Side-chain replacements in a minibinder against a bS18 acetyltransferase

The target was [ribosomal protein bS18]-alanine N-acetyltransferase from Moraxellaceae.

Target sequence: MKQQISHMLTEQSESDLSQIAQLEKQLFSVGSWTDDVLQEFFSQRHTHFFVMRLDNKIMGYCMTQVMFDTAEILRIGVGRAHQGQGVAKQILMDVMTFLRNIKVDKLLLEVRNDNLSAIGLYQGFDFKQIHVRKNYYDNKDGTFTDALILQKGLD

Starting minibinder: VDEDFGYGDYFLYRIIERVMPVDPGDELFQKIDKLWKELEKTKDPNSKERVRIVGELFDAIEEAKESAR

Modelled complex:
Amino acid sequence: MKQQISHMLTEQSESDLSQIAQLEKQLFSVGSWTDDVLQEFFSQRHTHFFVMRLDNKIMGYCMTQVMFDTAEILRIGVGRAHQGQGVAKQILMDVMTFLRNIKVDKLLLEVRNDNLSAIGLYQGFDFKQIHVRKNYYDNKDGTFTDALILQKGLD
Amino acid sequence: VDEDFGYGDYFLYRIIERVMPVDPGDELFQKIDKLWKELEKTKDPNSKERVRIVGELFDAIEEAKESAR
Repeated sequence: MKQQISHMLTEQSESDLSQIAQLEKQLFSVGSWTDDVLQEFFSQRHTHFFVMRLDNKIMGYCMTQVMFDTAEILRIGVGRAHQGQGVAKQILMDVMTFLRNIKVDKLLLEVRNDNLSAIGLYQGFDFKQIHVRKNYYDNKDGTFTDALILQKGLD
Repeated sequence: VDEDFGYGDYFLYRIIERVMPVDPGDELFQKIDKLWKELEKTKDPNSKERVRIVGELFDAIEEAKESAR
């Protein structure tokens, strides 16, 4: 049975952060975040973690940072076994609800320009491209990929 | 060349540009400037140290805005 809503993590759990680190390794061949990096993020009051669980296992997560009236999505990840089921969409909706409740009015993110699936998701939420960071992602094979900076107003 | 500083540099730049008080006070401005220079020296965009420095920058910027009230 699928959990239909995500939760913001309010207490540090080594198990939760270890599960997110494992998902990071599954999803990002370059630049995955380890347990100790995730612990550093979690210790900062500007960073919020959201998770969606199925049977006490994290199937998707989102990390955000908030400064004043602006926020950035640092990461949205969905475990490969759970992809294609609307998990990322639901997590993003829950994150935006939280951000509106704390009076954030701008949400930014960075996305690989070759990640067409993610770009399609963000365009469906009215994110607009506002910048390109050329050659931002080093693929570690002699090639580079641009990052698109997208922004959405939260009203 | 497009310099890639890694985690935090675009968001922080956007925040500093828009919300930093014109005169945040000598001590807070010096702290922010020092932290920014430390950030520029980190080479691993995914290191724990870079994440820590970005967090300290967030705290310092927030303190600077509160002091300007």

Every structure and binding effect described here was predicted by computation, not measured.

1. The first trial changed the binder's Glu3 to Ala, Arg14 to Phe and Asn46 to Asp, and the predicted effect was neutral. Asp46, similar in shape to asparagine, still lay against target Gly31 and Trp33 and hydrogen-bonded to the latter. Phe14 reached target Thr70, Lys106 and Leu108 without evident net benefit, and position 3 had no lasting contact either way. The starting design remained the template, the basis for further replacements.

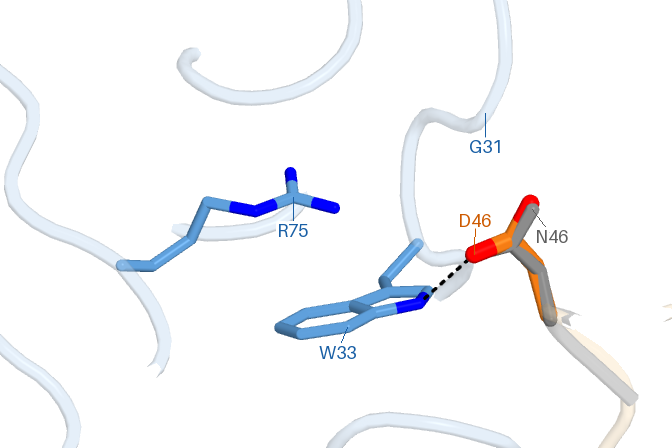
Asn46 to Asp near target Gly31, Trp33 and Arg75, with the old side chain gray, the new one orange and target residues blue. In every panel, a dashed line is a polar contact in that particular model; some don't hold up in repeat predictions, and the text doesn't count them.

2. With Phe58 to Leu and Glu62 to Gln, both in the binder's third helix, the modelled interface improved. Leu58 touched the same target residues as the ring had (His46, Gln65 and Met67), suggesting that this patch did not need an aromatic group. Gln62 gave up a salt bridge to target Arg45 and a hydrogen bond to His46, but rested against His46 and Phe68. Binder Phe11 also reached target Gln65. These contacts did not clearly explain the gain. Both replacements entered the template.

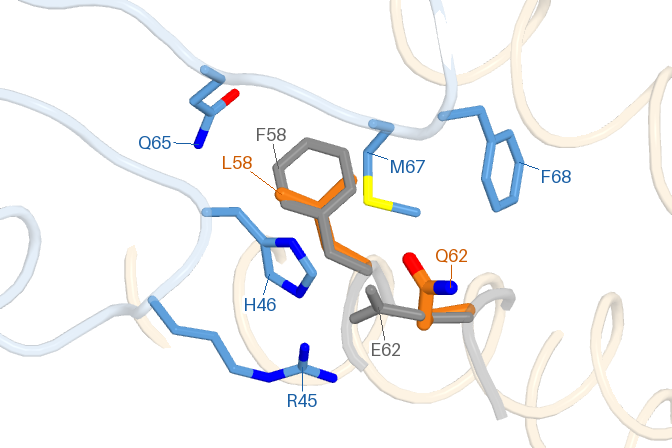
Phe58 to Leu and Glu62 to Gln beside target Arg45, His46, Gln65, Met67 and Phe68.

3. Tyr7 to Arg, Ile15 to Val and Ile61 to Leu left predicted binding about the same. In the first helix, the smaller Val15 preserved the hydrophobic contact with target Met67 and Phe68, whereas Leu61 lost Met67 and only grazed Phe68. Either residue at loop position 7 merely brushed target Tyr136. The template was kept.

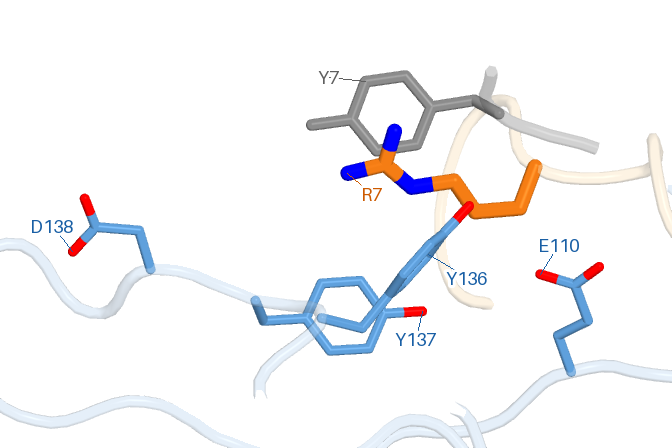
Tyr7 to Arg with target Glu110, Tyr136, Tyr137 and Asp138.

4. Asp2 to Leu, Gly55 to Asp and Leu58 to Ala were predicted to weaken binding greatly. Ala58 still met target His46 and Met67, but both it and binder Phe11 lost target Gln65, so a methyl group may have been too small for the site. Asp55 pressed against target Gln44, possibly adding unwelcome bulk and charge where the helix had carried no side chain. Position 2 lost only a faint contact with target His131. None was retained.

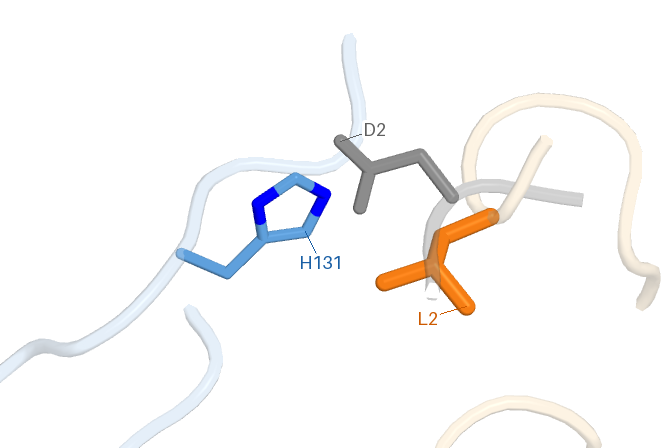
Asp2 to Leu with target His131.

5. After Ile15 to Lys, Arg18 to Leu and Val51 to Met, the modelled interface deteriorated sharply. Lys15 formed a salt bridge with target Glu72 but left Phe68, and Leu18 lost both the arginine's contact with target Phe68 and its salt bridge to Asp69. Binder Phe11 shifted from target Gln65, Met67 and Thr70 toward Leu108 and Leu109. Met51 kept the valine's partners. A loosened hold around target Phe68 was one plausible cause, and the set was discarded.

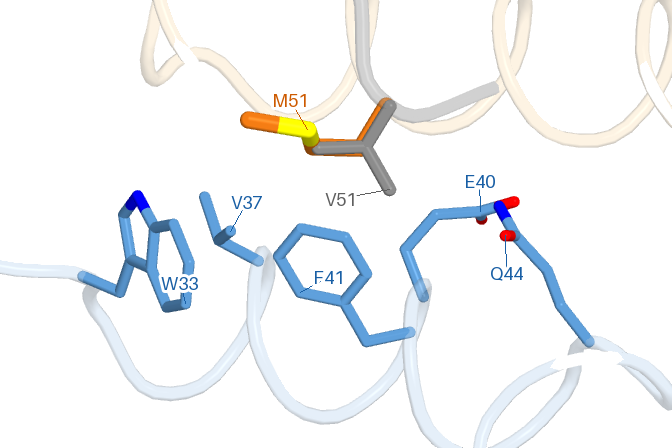
Val51 to Met among target Trp33, Val37, Glu40, Phe41 and Gln44.

6. The predicted effect of Gly8 to Tyr and Tyr10 to Phe was negligible. Phe10, in the first helix, lay against target Ile130, His131 and Ile149 just as tyrosine had, implying that the ring mattered more than the hydroxyl. Gly8 had skimmed target Glu72 and Glu110, and Tyr8 found no stable partner. The template stood.

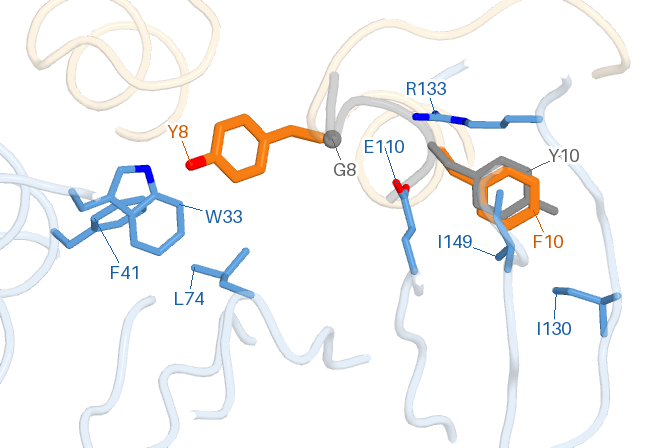
Gly8 to Tyr and Tyr10 to Phe with target residues including Glu110, Ile130, Arg133 and Ile149.

7. Gly8 to Phe, Val51 to His and Val54 to Gln had a strongly negative predicted effect and were dropped. The variant could not be placed reliably on the target, so its contacts were unknown. Val51 had sat against target Glu40 and Phe41, and Val54 near Gln65. Since an aromatic residue at position 8 had been tolerated in trial 6, the larger, more polar replacements in the third helix were the likelier cause.

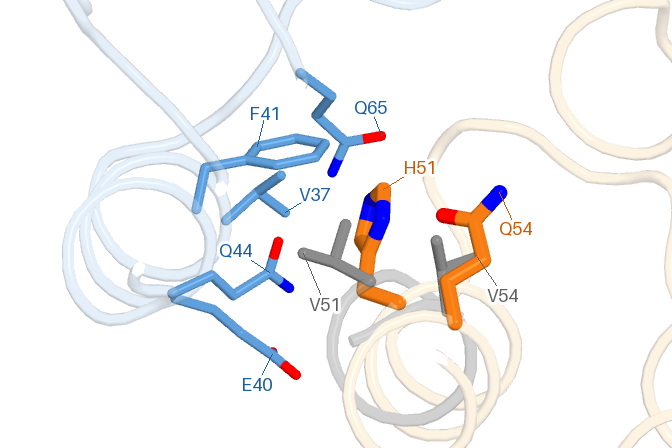
Val51 to His and Val54 to Gln near target Val37, Glu40, Phe41, Gln44 and Gln65.

8. Together, Asn46 to Tyr, Val51 to Ala and Lys65 to His were predicted to strengthen binding. Tyr46 lost the hydrogen bond to target Trp33 but still lay against Gly31 and Trp33, where a broad ring may have fitted well. Ala51 kept the contacts with target Glu40 and Phe41 and the backbone hydrogen bond to Gln44, so a small side chain seemed sufficient. His65, like the lysine, touched target Phe68, while binder Phe11 traded target Met67 for Leu108. No single replacement could be credited, and all three joined the template.

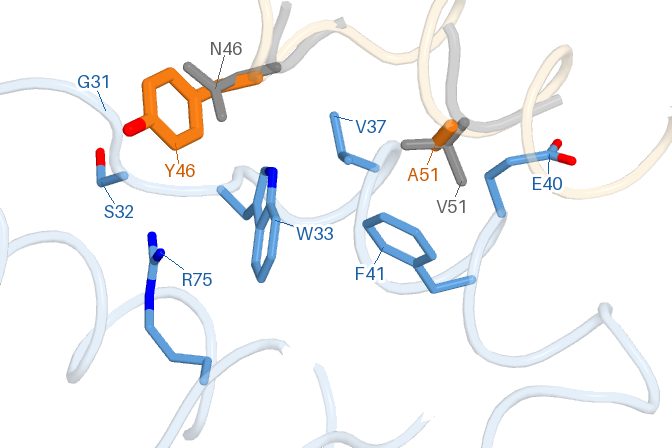
Asn46 to Tyr and Val51 to Ala with target residues including Gly31, Trp33, Glu40 and Phe41.

9. With Tyr7 to Lys, Tyr10 to Phe and Leu12 to Val, the modelled interface held about level. Phe10 kept target Leu108, Ile130 and Ile149 and added His131, but lacked the backbone hydrogen bond that Tyr10 had made to target Glu110. Lys7 came just within reach of target Arg133, and position 12 had no consistent partner before or after. Nothing was carried forward.

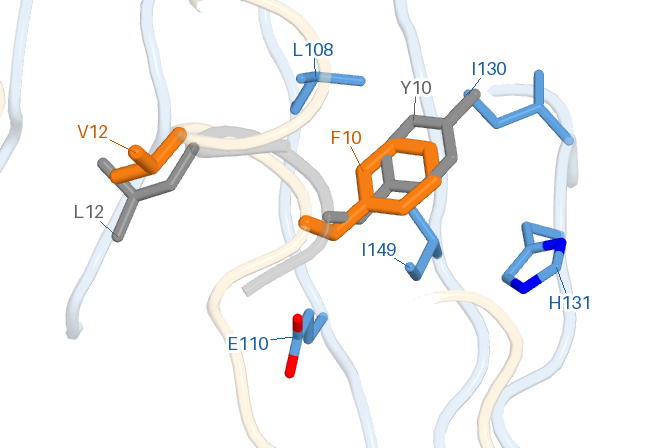
Tyr10 to Phe and Leu12 to Val beside target Leu108, Glu110, Ile130, His131 and Ile149.

10. Tyr7 to Lys was next combined with Ile15 to Met and Arg52 to Lys, and the predicted effect was positive. Met15 retained target Met67 and Phe68 and extended to Thr70. Lys52 rested on target Glu40 as arginine had, Lys7 only brushed target Tyr136, and binder Phe5 gained target Arg133. Methionine's longer, flexible hydrophobic chain offered a reasonable explanation, although it was not tested alone. This variant became the template.

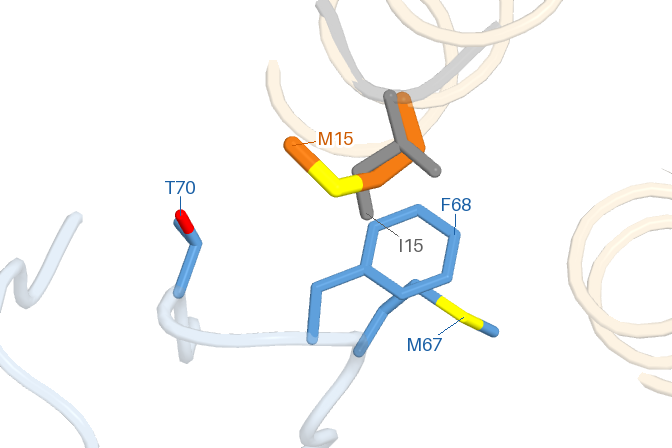
Ile15 to Met with target Met67, Phe68 and Thr70.

11. Ala51 to Arg and Leu58 to Met made the modelled interface deteriorate markedly. Arg51 gained a salt bridge with target Glu40 and a contact with Val37, but lost the backbone hydrogen bond to Gln44. Nearby, binder Tyr46, Lys48 and Lys52 lost target Trp33, Asp36 and Glu40, respectively. Met58 kept the leucine's partners, so the bulky arginine probably disturbed the seating of the helix, despite its complementary charge. The template was unchanged.

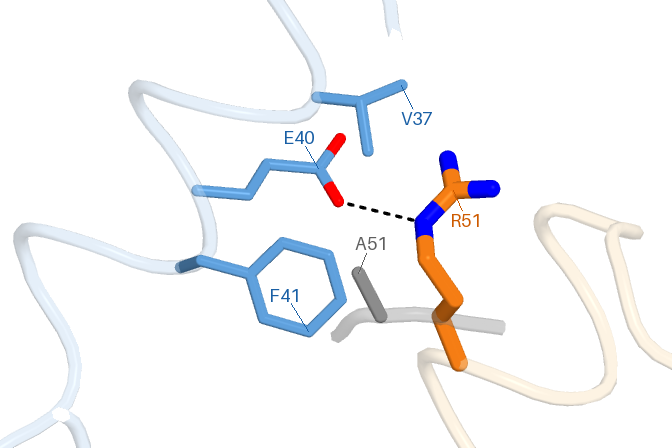
Ala51 to Arg beside target Val37, Glu40 and Phe41.

12. Tyr46 to Val with Gln62 to His was predicted to weaken binding severely, and neither was kept. No dependable bound arrangement emerged. In the template, Tyr46 had covered target Gly31 and Trp33, and Gln62 had met target His46 and Met67. A short, branched valine might have suited the loop poorly, but the histidine could equally have been responsible.

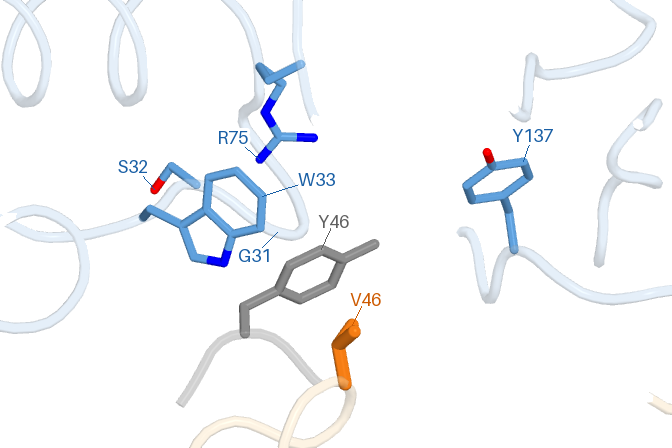
Tyr46 to Val, overlaid on the template's pose, with target Gly31, Ser32, Trp33, Arg75 and Tyr137.

13. For Arg18 to His, Val19 to Lys and Ile61 to Pro, the predicted effect was strongly negative. His18 lost target Phe68 and the salt bridge to Asp69, echoing trial 5. Lys19 still touched target Phe68, and Pro61 both Met67 and Phe68. However, lysine brought charge to a hydrophobic patch and proline tends to disrupt helices, so all three may have contributed. They were set aside.

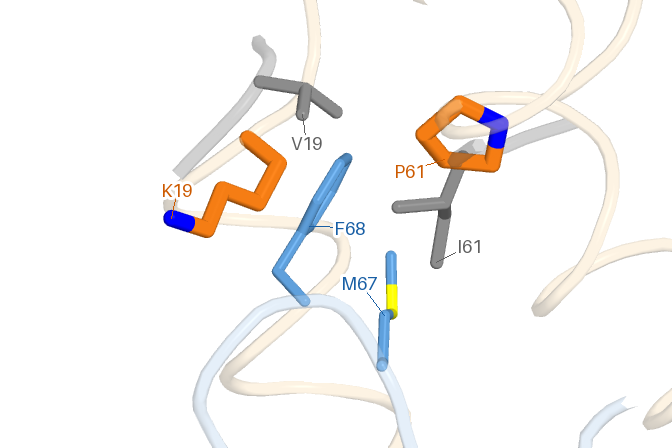
Val19 to Lys and Ile61 to Pro around target Met67 and Phe68.

14. Tyr10 to Phe and Thr42 to Val made no appreciable difference to predicted binding. Phe10 retained target Leu108, Ile130 and Ile149 and the backbone hydrogen bond to Glu110, again suggesting a dispensable hydroxyl. Loop position 42 did not engage the target with either residue. The template stayed as it was.

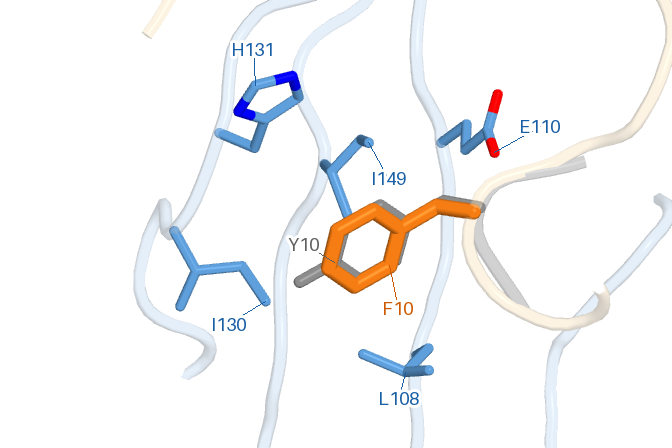
Tyr10 to Phe among target Leu108, Glu110, Ile130, His131 and Ile149.

15. Following Phe11 to Thr, Tyr46 to Leu and Ala51 to Leu, the modelled interface deteriorated greatly. Phe11 had spanned target Gln65, Met67, Thr70, Ala71, Glu72 and Leu108. Thr11 managed only a contact with Met67 and a hydrogen bond to Glu72, probably a poor exchange for the ring. Leu46 kept the tyrosine's partners, while Leu51 added target Val37 and may have crowded that site. Binder Ile61 and Gln62 both lost target Met67. The replacements were rejected.

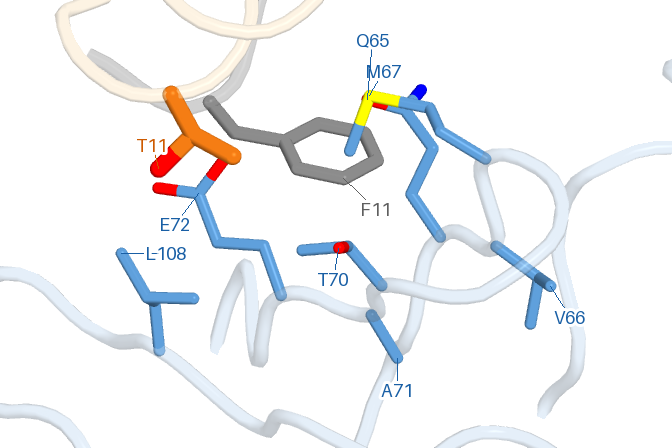
Phe11 to Thr with target residues including Gln65, Met67, Thr70, Glu72 and Leu108.

16. Phe5 to Leu, Gly6 to Lys and Arg69 to Gln were predicted to leave binding much as it was. Position 5 moved from target Arg133 to His131, and Lys6 lost the glycine's backbone hydrogen bond to target Arg133, suggesting that these loop contacts contributed little. The binder's terminal residue 69 had no stable contact in either form. None was adopted.

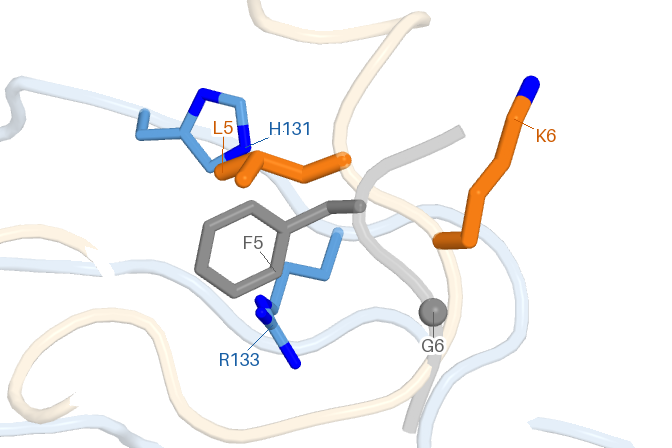
Phe5 to Leu and Gly6 to Lys near target His131 and Arg133.

The best design overall was the template from trial 10, predicted to bind far better than the starting minibinder. It carried Tyr7 to Lys, Ile15 to Met, Asn46 to Tyr, Val51 to Ala, Arg52 to Lys, Phe58 to Leu, Glu62 to Gln and Lys65 to His.

Final sequence: VDEDFGKGDYFLYRMIERVMPVDPGDELFQKIDKLWKELEKTKDPYSKERAKIVGELLDAIQEAHESAR

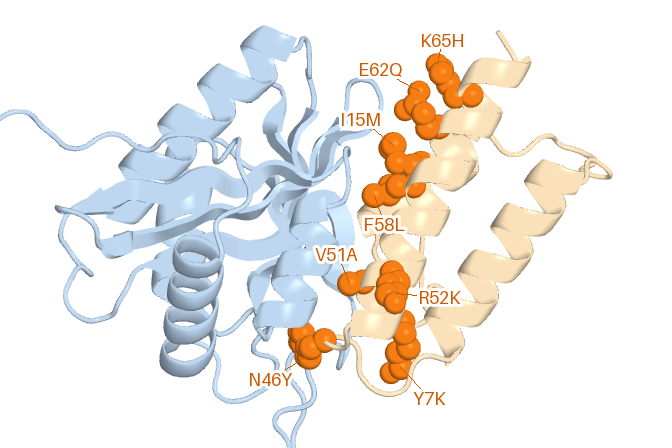
The whole final complex, with the target pale blue, the binder pale orange and side chains that differ from the start as orange spheres.

For this target, the predictions favored hydrophobic coverage of its Met67 and Phe68 from two binder helices, though each preference was inferred from grouped replacements. On the first helix, that meant Phe11, a nonpolar residue at 15 (Met in the best design) and Val19, with Arg18 pairing with target Asp69. Either Tyr or Phe at binder position 10 covered target Ile130 and Ile149. On the third helix, the predictions favored Leu58, Ile or Leu at 61, neutral Gln62 and His65, with Asp59 left to pair with target Arg45. They also favored a small residue at 51, against target Glu40 and Phe41, and Tyr at loop position 46, against target Trp33, where Asn and Asp were also accommodated. The binder's N-terminal loop appeared permissive.

The predictions argued against anything larger than valine at binder position 51, since every variant with such a residue fared far worse. They also disfavored sets that removed Phe11 or Arg18, shrank Leu58 to Ala, put charge at 15, 19 or 55, placed proline at 61, or paired Val46 with His62.